Side-chain changes in a minibinder against a Bradyrhizobium nucleotidyltransferase

The binder covers a mostly helical surface of a DUF6036 family nucleotidyltransferase from Bradyrhizobium, where nonpolar side chains lie among charged and polar ones. The 74-residue minibinder meets this surface mainly with its first two helices. Structures and binding changes alike are computed rather than measured, reflecting how a model rates each variant's interface.

Target sequence: MKVQTEVDKRIVFGVAPAPEDLVVSKLARLDDRDRQFVEAIHDVRPLDIELVEQRIRETDLEPAIAERAIAYIRSLAPR

Starting binder sequence: SSYDVDAIAEAIIELLLTSEEGASKEIIESFVKKIKKSNGLDKDEVEEIIQILSDFFGFSNETRKELLKSVLSS

Structure prediction before any mutation:
């Protein structure tokens, strides 16, 4: 099971990924499955929207992809 | 209720695998109940999600049925 193996490597390094770290890779592609993944995480562990934005900006994404990702994650904020 | 149950199950699995609390039947029950409530998942969607999670974590058929009954009863 590929997901378990990758998570196990992260746990071995002594740092568990935050929920905000789990979603960034989904935001680059952002198809319907990616959105439902992110929204399910947000339902169970509400994402720190500003932190997700920071992680997006720290990732070397194409500017248009980054803008789309930021617009999407802001749409999840309750404000 | 046209939800992608595979994406929802993957999200739950990722959270459980990275949680300091670990993956337990009680935590799985809690996560599935929250998502069901937030999204209005129907019985078939809940059953499929619990099947995927049970397969991934190796729960017995008896445990899977207990989990499903618990989630649907609330």
């Amino acid at each position: 099971m590929k997901v378990q193996t990758e998570v196990d490597k992260r746990i071995v390094f002594g740092v568990a990924p935050a929920p905000e770290d789990l979603v960034v890779s989904k935001l680059a592609r952002l198809d319907d499955r990616d959105r439902q993944f992110v929204e399910a995480i947000h339902d169970v562990r509400p994402l720190d929207i500003e932190l997700v934005e920071q992680r997006i900006r720290e990732t070397d994404l194409e500017p248009a992809i980054a803008e789309r990702a930021i617009a999407y994650i802001r749409s999840l904020a309750p404000r | 209720s046209s939800y992608d149950v595979d994406a929802i199950a993957e999200a739950i699995i990722e959270l459980l695998l990275t949680s300091e609390e670990g993956a337990s039947k009680e935590i799985i029950e809690s996560f599935v109940k929250k998502i069901k409530k937030s999204n209005g998942l129907d019985k078939d969607e809940v059953e499929e999600i619990i099947q995927i999670l049970s397969d991934f974590f190796g729960f017995s058929n008896e445990t899977r049925k207990e989990l499903l009954k618990s989630v649907l009863s609330s």

Each trial alters the running best, initially the starting design, and every change refers to a binder residue.

Trial 1, Ile8Tyr/Glu14Phe in helix 1, is predicted to impair binding. Tyr8 keeps the contact with target Ala40 and adds Gln36, while Phe14 leaves target Phe37 for Ala18, Pro19, Leu22 and Ile41. The binder shifts, and its Asp6, Leu15 and Thr18 lose target Arg33, Pro19 and Pro17, respectively. Accommodating both rings may cost more than their new packing returns.

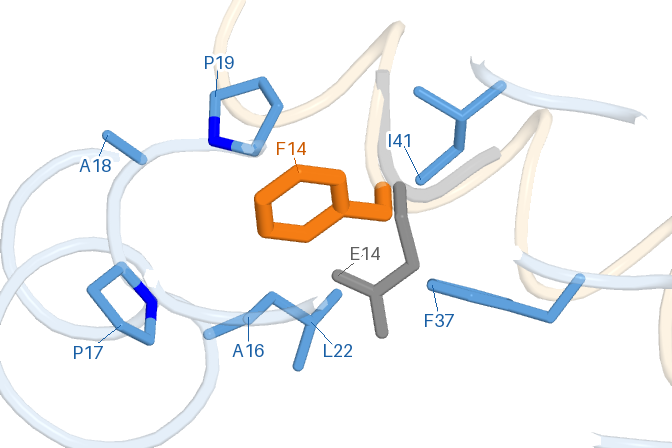
Glu14Phe is shown with the old side chain in gray, the new one in orange, and target residues including Pro19, Leu22 and Phe37 in blue. These views use one predicted model apiece and draw its polar contacts as dashes; the discussion ignores those that don't recur across predictions.

In trial 2, Asp4Asn/Thr18Ile/Phe31Met, computed binding goes down sharply. In the running best, loop residue Asp4 forms a salt bridge with target Arg33, Thr18 in helix 1 touches target Pro17, and Phe31 in helix 2 covers target Val44 and Arg45. The variant cannot be placed reliably, so the loss cannot be traced to any one change.

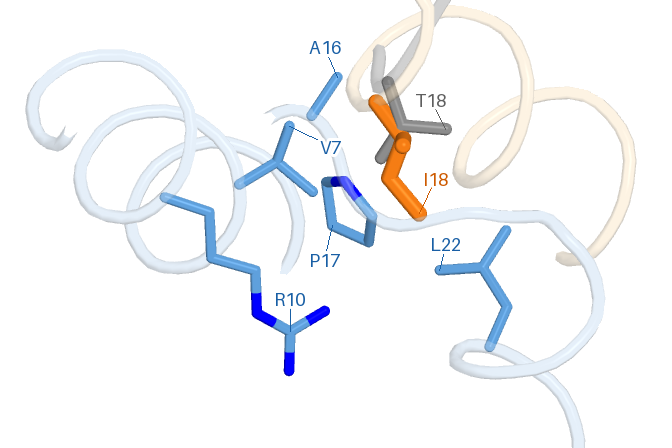
Thr18Ile is overlaid on the earlier pose near target Pro17 and Leu22.

Trial 3, Ile35Tyr in helix 2, has a strongly negative predicted effect. Ile35 rests against target Val44, whereas the variant has no dependable binding geometry. A compact aliphatic side chain probably fits beside this valine better than a large ring with a polar tip.

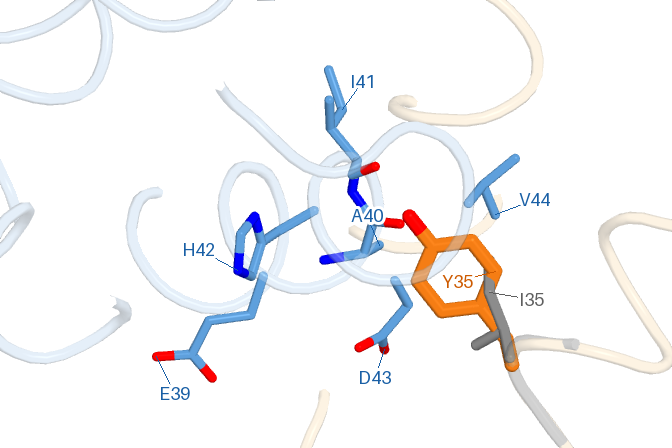
Ile35Tyr is overlaid on the earlier pose beside target Ala40, Asp43 and Val44.

Trial 4, Leu15Val/Phe31Met/Asp55Phe, underperforms badly in silico, and its placement is uncertain. Leu15 in helix 1 ordinarily reaches target Pro19, Ile41, Val44 and Arg45, while Asp55 in helix 3 has no lasting target contact. Valine is shorter than leucine and less suited to helices, which may matter, but its effect is not isolated.

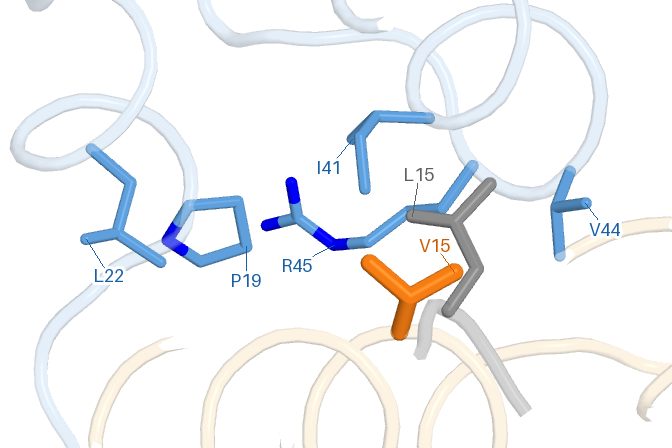
Leu15Val is shown with target Pro19, Ile41, Val44 and Arg45.

Glu14Lys/Phe31Leu, in trial 5, is predicted to impair binding severely. The original side chains lie against target Phe37 and the Val44 region, respectively. Reversing the charge of one or removing the ring of the other could be responsible, but no credible complex emerges to distinguish them.

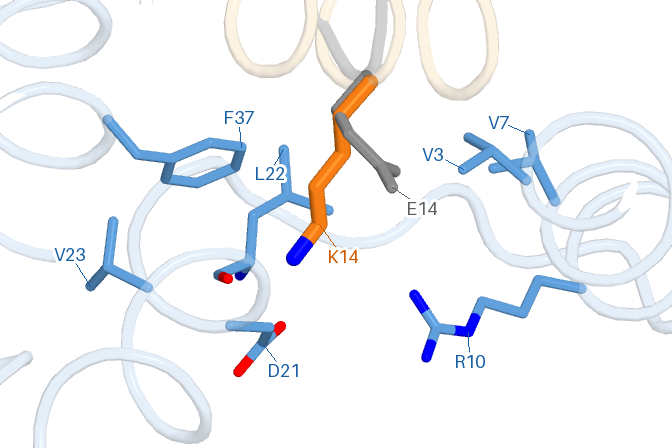
Glu14Lys is superimposed on the earlier pose near target Leu22 and Phe37.

With Ala11Glu/Leu15Pro/Phe31His in trial 6, computed binding falls steeply and the bound arrangement is unresolved. Ala11 in helix 1 normally sits against target Phe37 and Ile41, an unwelcoming place for a charge. Proline tends to break helices, and histidine is more polar than phenylalanine, so any of these changes could contribute.

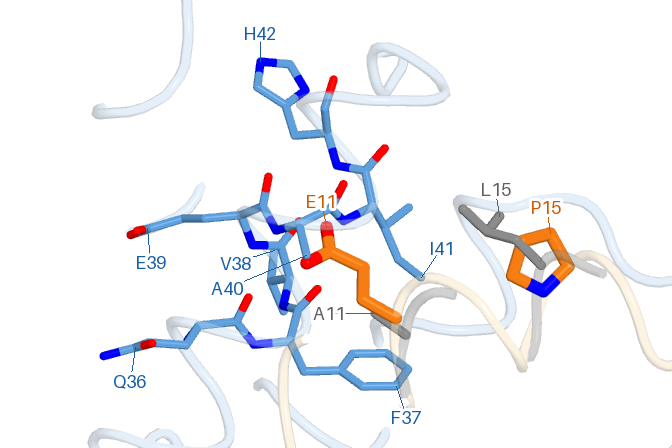
Leu15Pro and Ala11Glu are overlaid on the earlier pose beside target Phe37, Ala40 and Ile41.

Trial 7, Glu14Leu, leaves computed binding about level. Leucine retains target Phe37 and adds Val3, Pro19 and Leu22, but binder Asp6, Thr18 and Phe31 lose target Arg33, Pro17 and Arg45, respectively. The gains and losses may cancel, and the change is not kept.

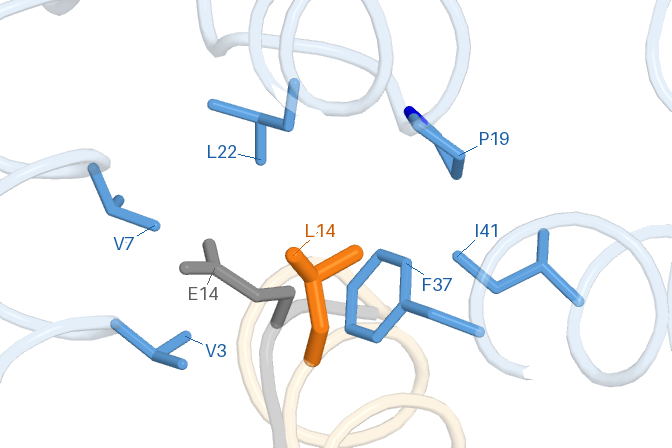
Glu14Leu is shown among target Val3, Pro19, Leu22 and Phe37.

In trial 8, the predicted effect of Leu17Ser in helix 1 is strongly negative. Leu17 touches target Val3, and with serine the binder has no well-defined position. The small polar side chain may sacrifice that nonpolar contact, weaken the helix, or both.

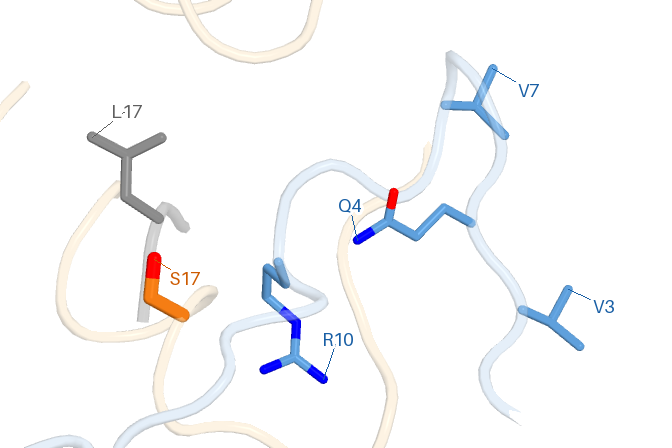
Leu17Ser is shown near target Val3, Gln4 and Val7.

Trial 9, Tyr3Lys/Glu10Ile/Ile35Arg, greatly underperforms in silico and yields no trustworthy complex. Loop residue Tyr3 only grazes target Gln36, but Glu10 in helix 1 pairs with target Lys26 and lies against Phe37. Isoleucine cannot form that salt bridge, and arginine would bring a charge to target Val44, so either may be costly.

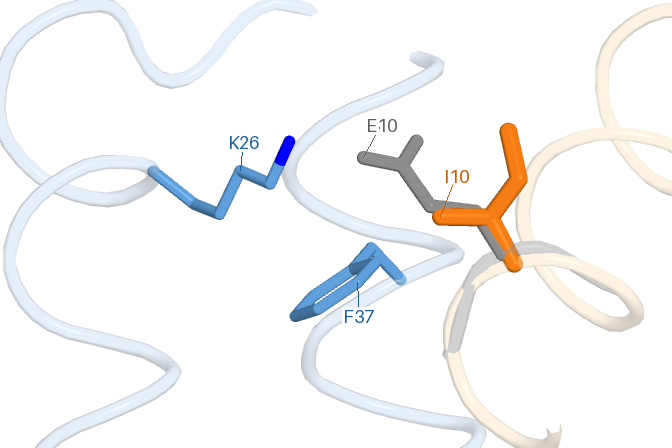
Glu10Ile is superimposed on the earlier pose with target Lys26 and Phe37.

Trial 10, Tyr3His, is predicted to improve binding greatly and becomes the running best. Histidine, like tyrosine, makes only glancing contact with target Gln36, and binder Asp6 loses its salt bridge to target Arg33. The contacts do not explain the gain.

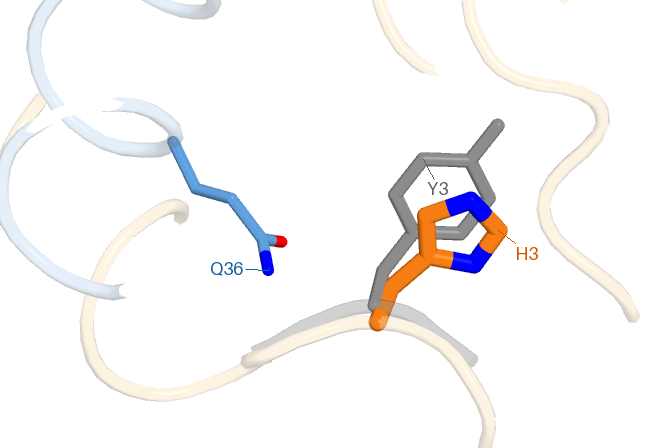
Tyr3His is shown beside target Gln36.

In trial 11, Glu10Gln/Ile35Glu, computed binding drops far below the running best, with no reliable placement. Glutamine removes the charge that pairs with target Lys26, while glutamate replaces an isoleucine that now touches target Ala40 and Val44. The lost ion pair and the acid facing nonpolar residues are both plausible causes.

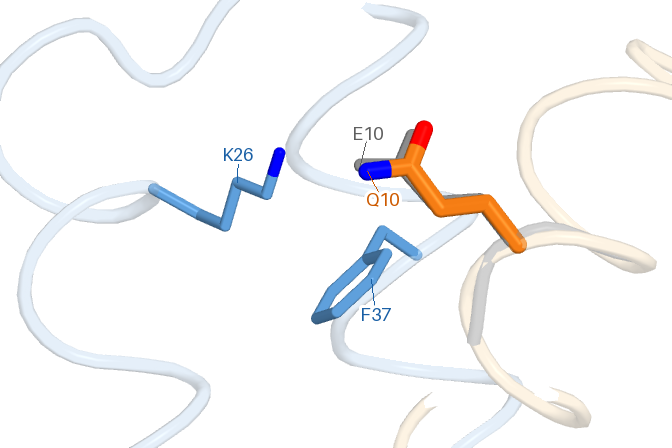
Glu10Gln is overlaid on the earlier pose near target Lys26 and Phe37.

Trial 12, Glu14Lys/Ile35Tyr/Asn39Arg, has a large negative predicted effect. Beforehand, Glu14 touches target Leu22 and Phe37, and Asn39 in helix 2 hydrogen-bonds to target Asp43. The new contacts cannot be established. Ile35Tyr is damaging alone in trial 3 and may suffice here too.

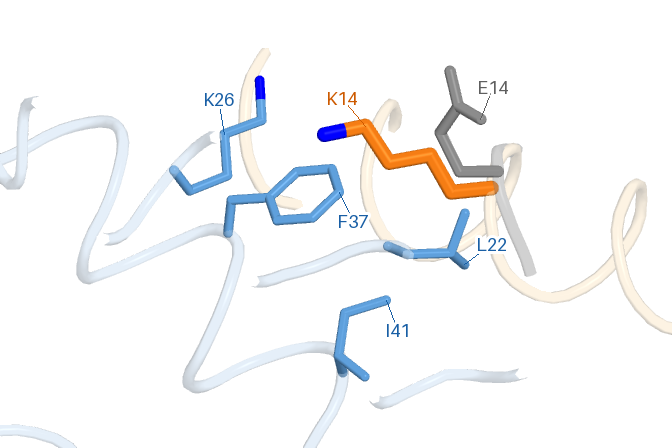
Glu14Lys is overlaid on the earlier pose among target Leu22, Lys26 and Phe37.

Trial 13, Leu16Ala/Phe31Met/Asn39Lys, outperforms the running best in silico, and all three changes are carried forward. Lys39 replaces the hydrogen bond to target Asp43 with a salt bridge and also touches Ala40. Met31 keeps target Val44 but gives up Arg45, and position 16 in helix 1 has no persistent target contact before or after. Binder Ala7 and Ala11 gain target Gln36 and Ala40, respectively, and binder Ser38 gains a hydrogen bond to target Asp43. Better pairing with that acid is a plausible explanation, though no change is tested alone.

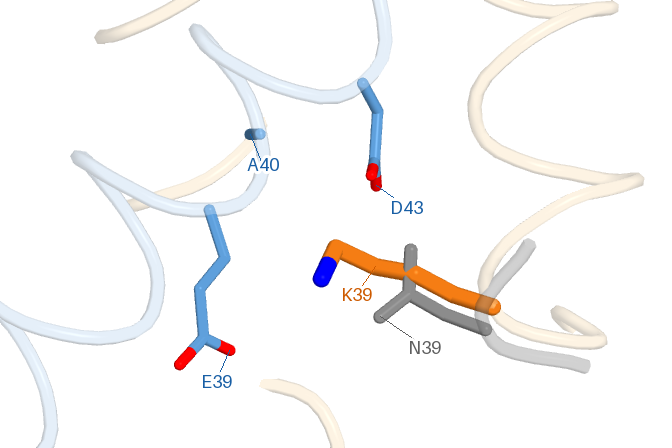
Asn39Lys is shown with target Glu39, Ala40 and Asp43.

Leu15Glu/Lys34Ser, in trial 14, is predicted to impair binding heavily and leaves the pose undetermined. Lys34 in helix 2 merely brushes target Asp43 and Val44, whereas Leu15 nestles among target Pro19, Ile41, Val44 and Arg45. Putting a charge in that largely nonpolar site seems the likelier cause.

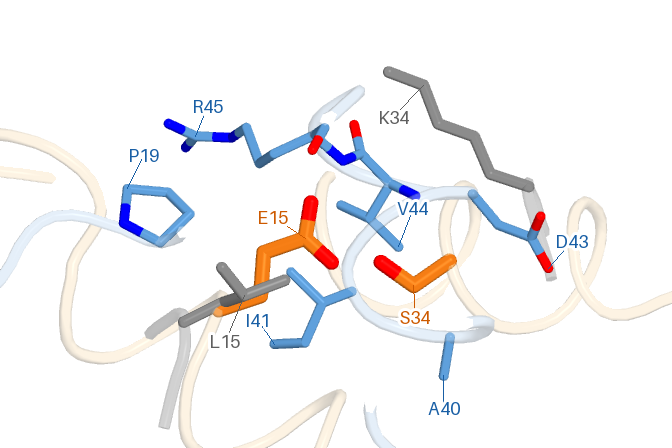
Leu15Glu and Lys34Ser are superimposed on the earlier pose near target Pro19, Ile41, Asp43 and Val44.

Trial 15, Asp4Ala, has a roughly neutral predicted effect and is not retained. Alanine still touches target Gln36 but loses the backbone hydrogen bond to it, along with the salt bridge and packing with Arg33. Binder Ala11 also loses target Ala40. These interactions appear dispensable in this design.

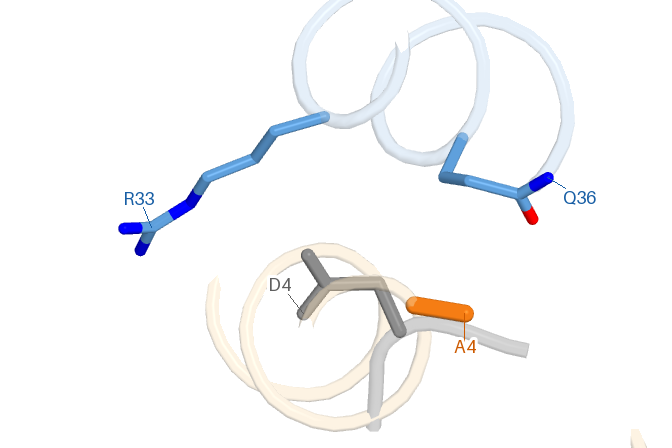
Asp4Ala is shown beside target Arg33 and Gln36.

In trial 16, Ala11Met/Glu14Ile/Met31Leu, computed binding goes down steeply, and no convincing complex is found. Ala11 sits against target Phe37, Ala40 and Ile41, where methionine may not fit. The other changes put branched side chains at contacts with target Phe37 and Val44, so crowding at position 11 is only one possibility.

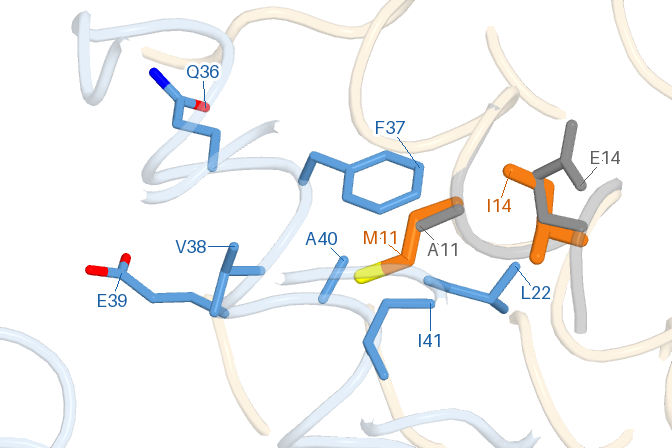
Ala11Met and Glu14Ile are overlaid on the earlier pose near target Leu22, Phe37, Ala40 and Ile41.

With Asp4Asn/Thr18Ile in trial 17, computed binding goes up, and both changes are kept. Ile18 extends threonine's contact with target Pro17 to Pro19 and Leu22, a nonpolar patch that probably suits it. Asn4 keeps the backbone hydrogen bond to target Gln36 but releases Arg33, which now pairs with binder Glu10. Binder Glu14 also gains target Leu22. The same changes accompany Phe31Met in the steep loss of trial 2, so their effect seems to depend on the rest of the sequence.

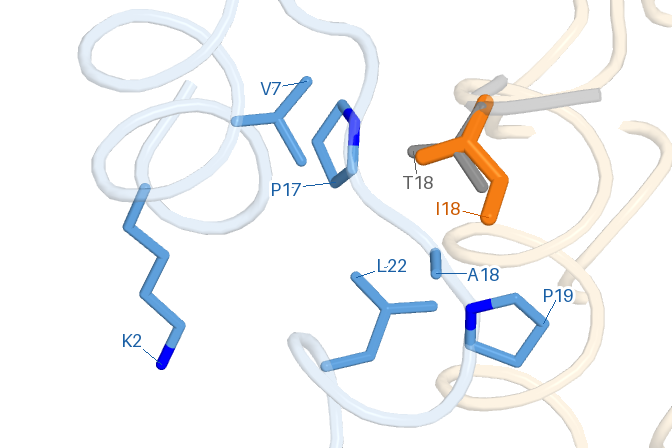
Thr18Ile is shown with target Pro17, Pro19 and Leu22.

The best design overall carries Tyr3His/Asp4Asn/Leu16Ala/Thr18Ile/Phe31Met/Asn39Lys. It far outperforms the starting design in silico, and its interface is predicted with confidence.

Final binder sequence: SSHNVDAIAEAIIELALISEEGASKEIIESMVKKIKKSKGLDKDEVEEIIQILSDFFGFSNETRKELLKSVLSS

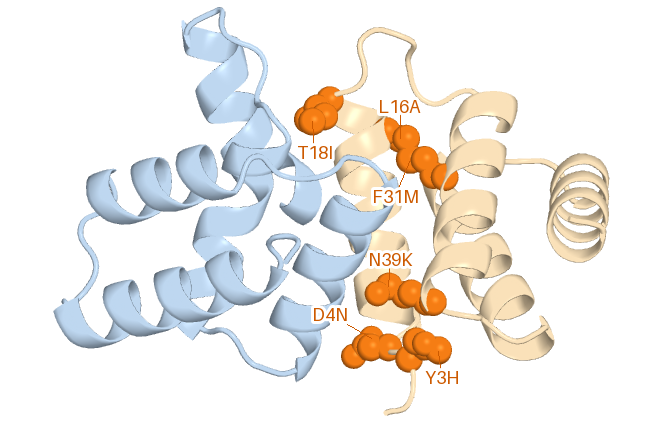
The final complex is shown with the target in pale blue, the binder in pale orange, and side chains that differ from the start as orange spheres.

Against this target, the predictions favor a nonpolar core edged with complementary charges. On binder helix 1, that means small residues at positions 7 and 11 against target Phe37, leucine at 15 against target Pro19, Ile41 and Val44, and isoleucine at 18 against target Pro17, Pro19 and Leu22. Position 14 accepts glutamate or leucine, and Leu17 is worth keeping even though it is not among the final contacts. On helix 2, Met31 and Ile35 cover target Val44. At the edges, binder Glu10 pairs with target Lys26 and Arg33, and binder Ser38 and Lys39 engage target Asp43. Position 4 needs no charge, and histidine is favored over tyrosine at position 3 for reasons that remain unclear.

The predictions disfavor tyrosine at binder position 35 and serine at 17, each tested alone. Combined changes also argue, less firmly, against charge at 11, 15 or 35, bulk at 11, valine or proline at 15, lysine at 14, aromatic rings at both 8 and 14, and loss of the acid at 10.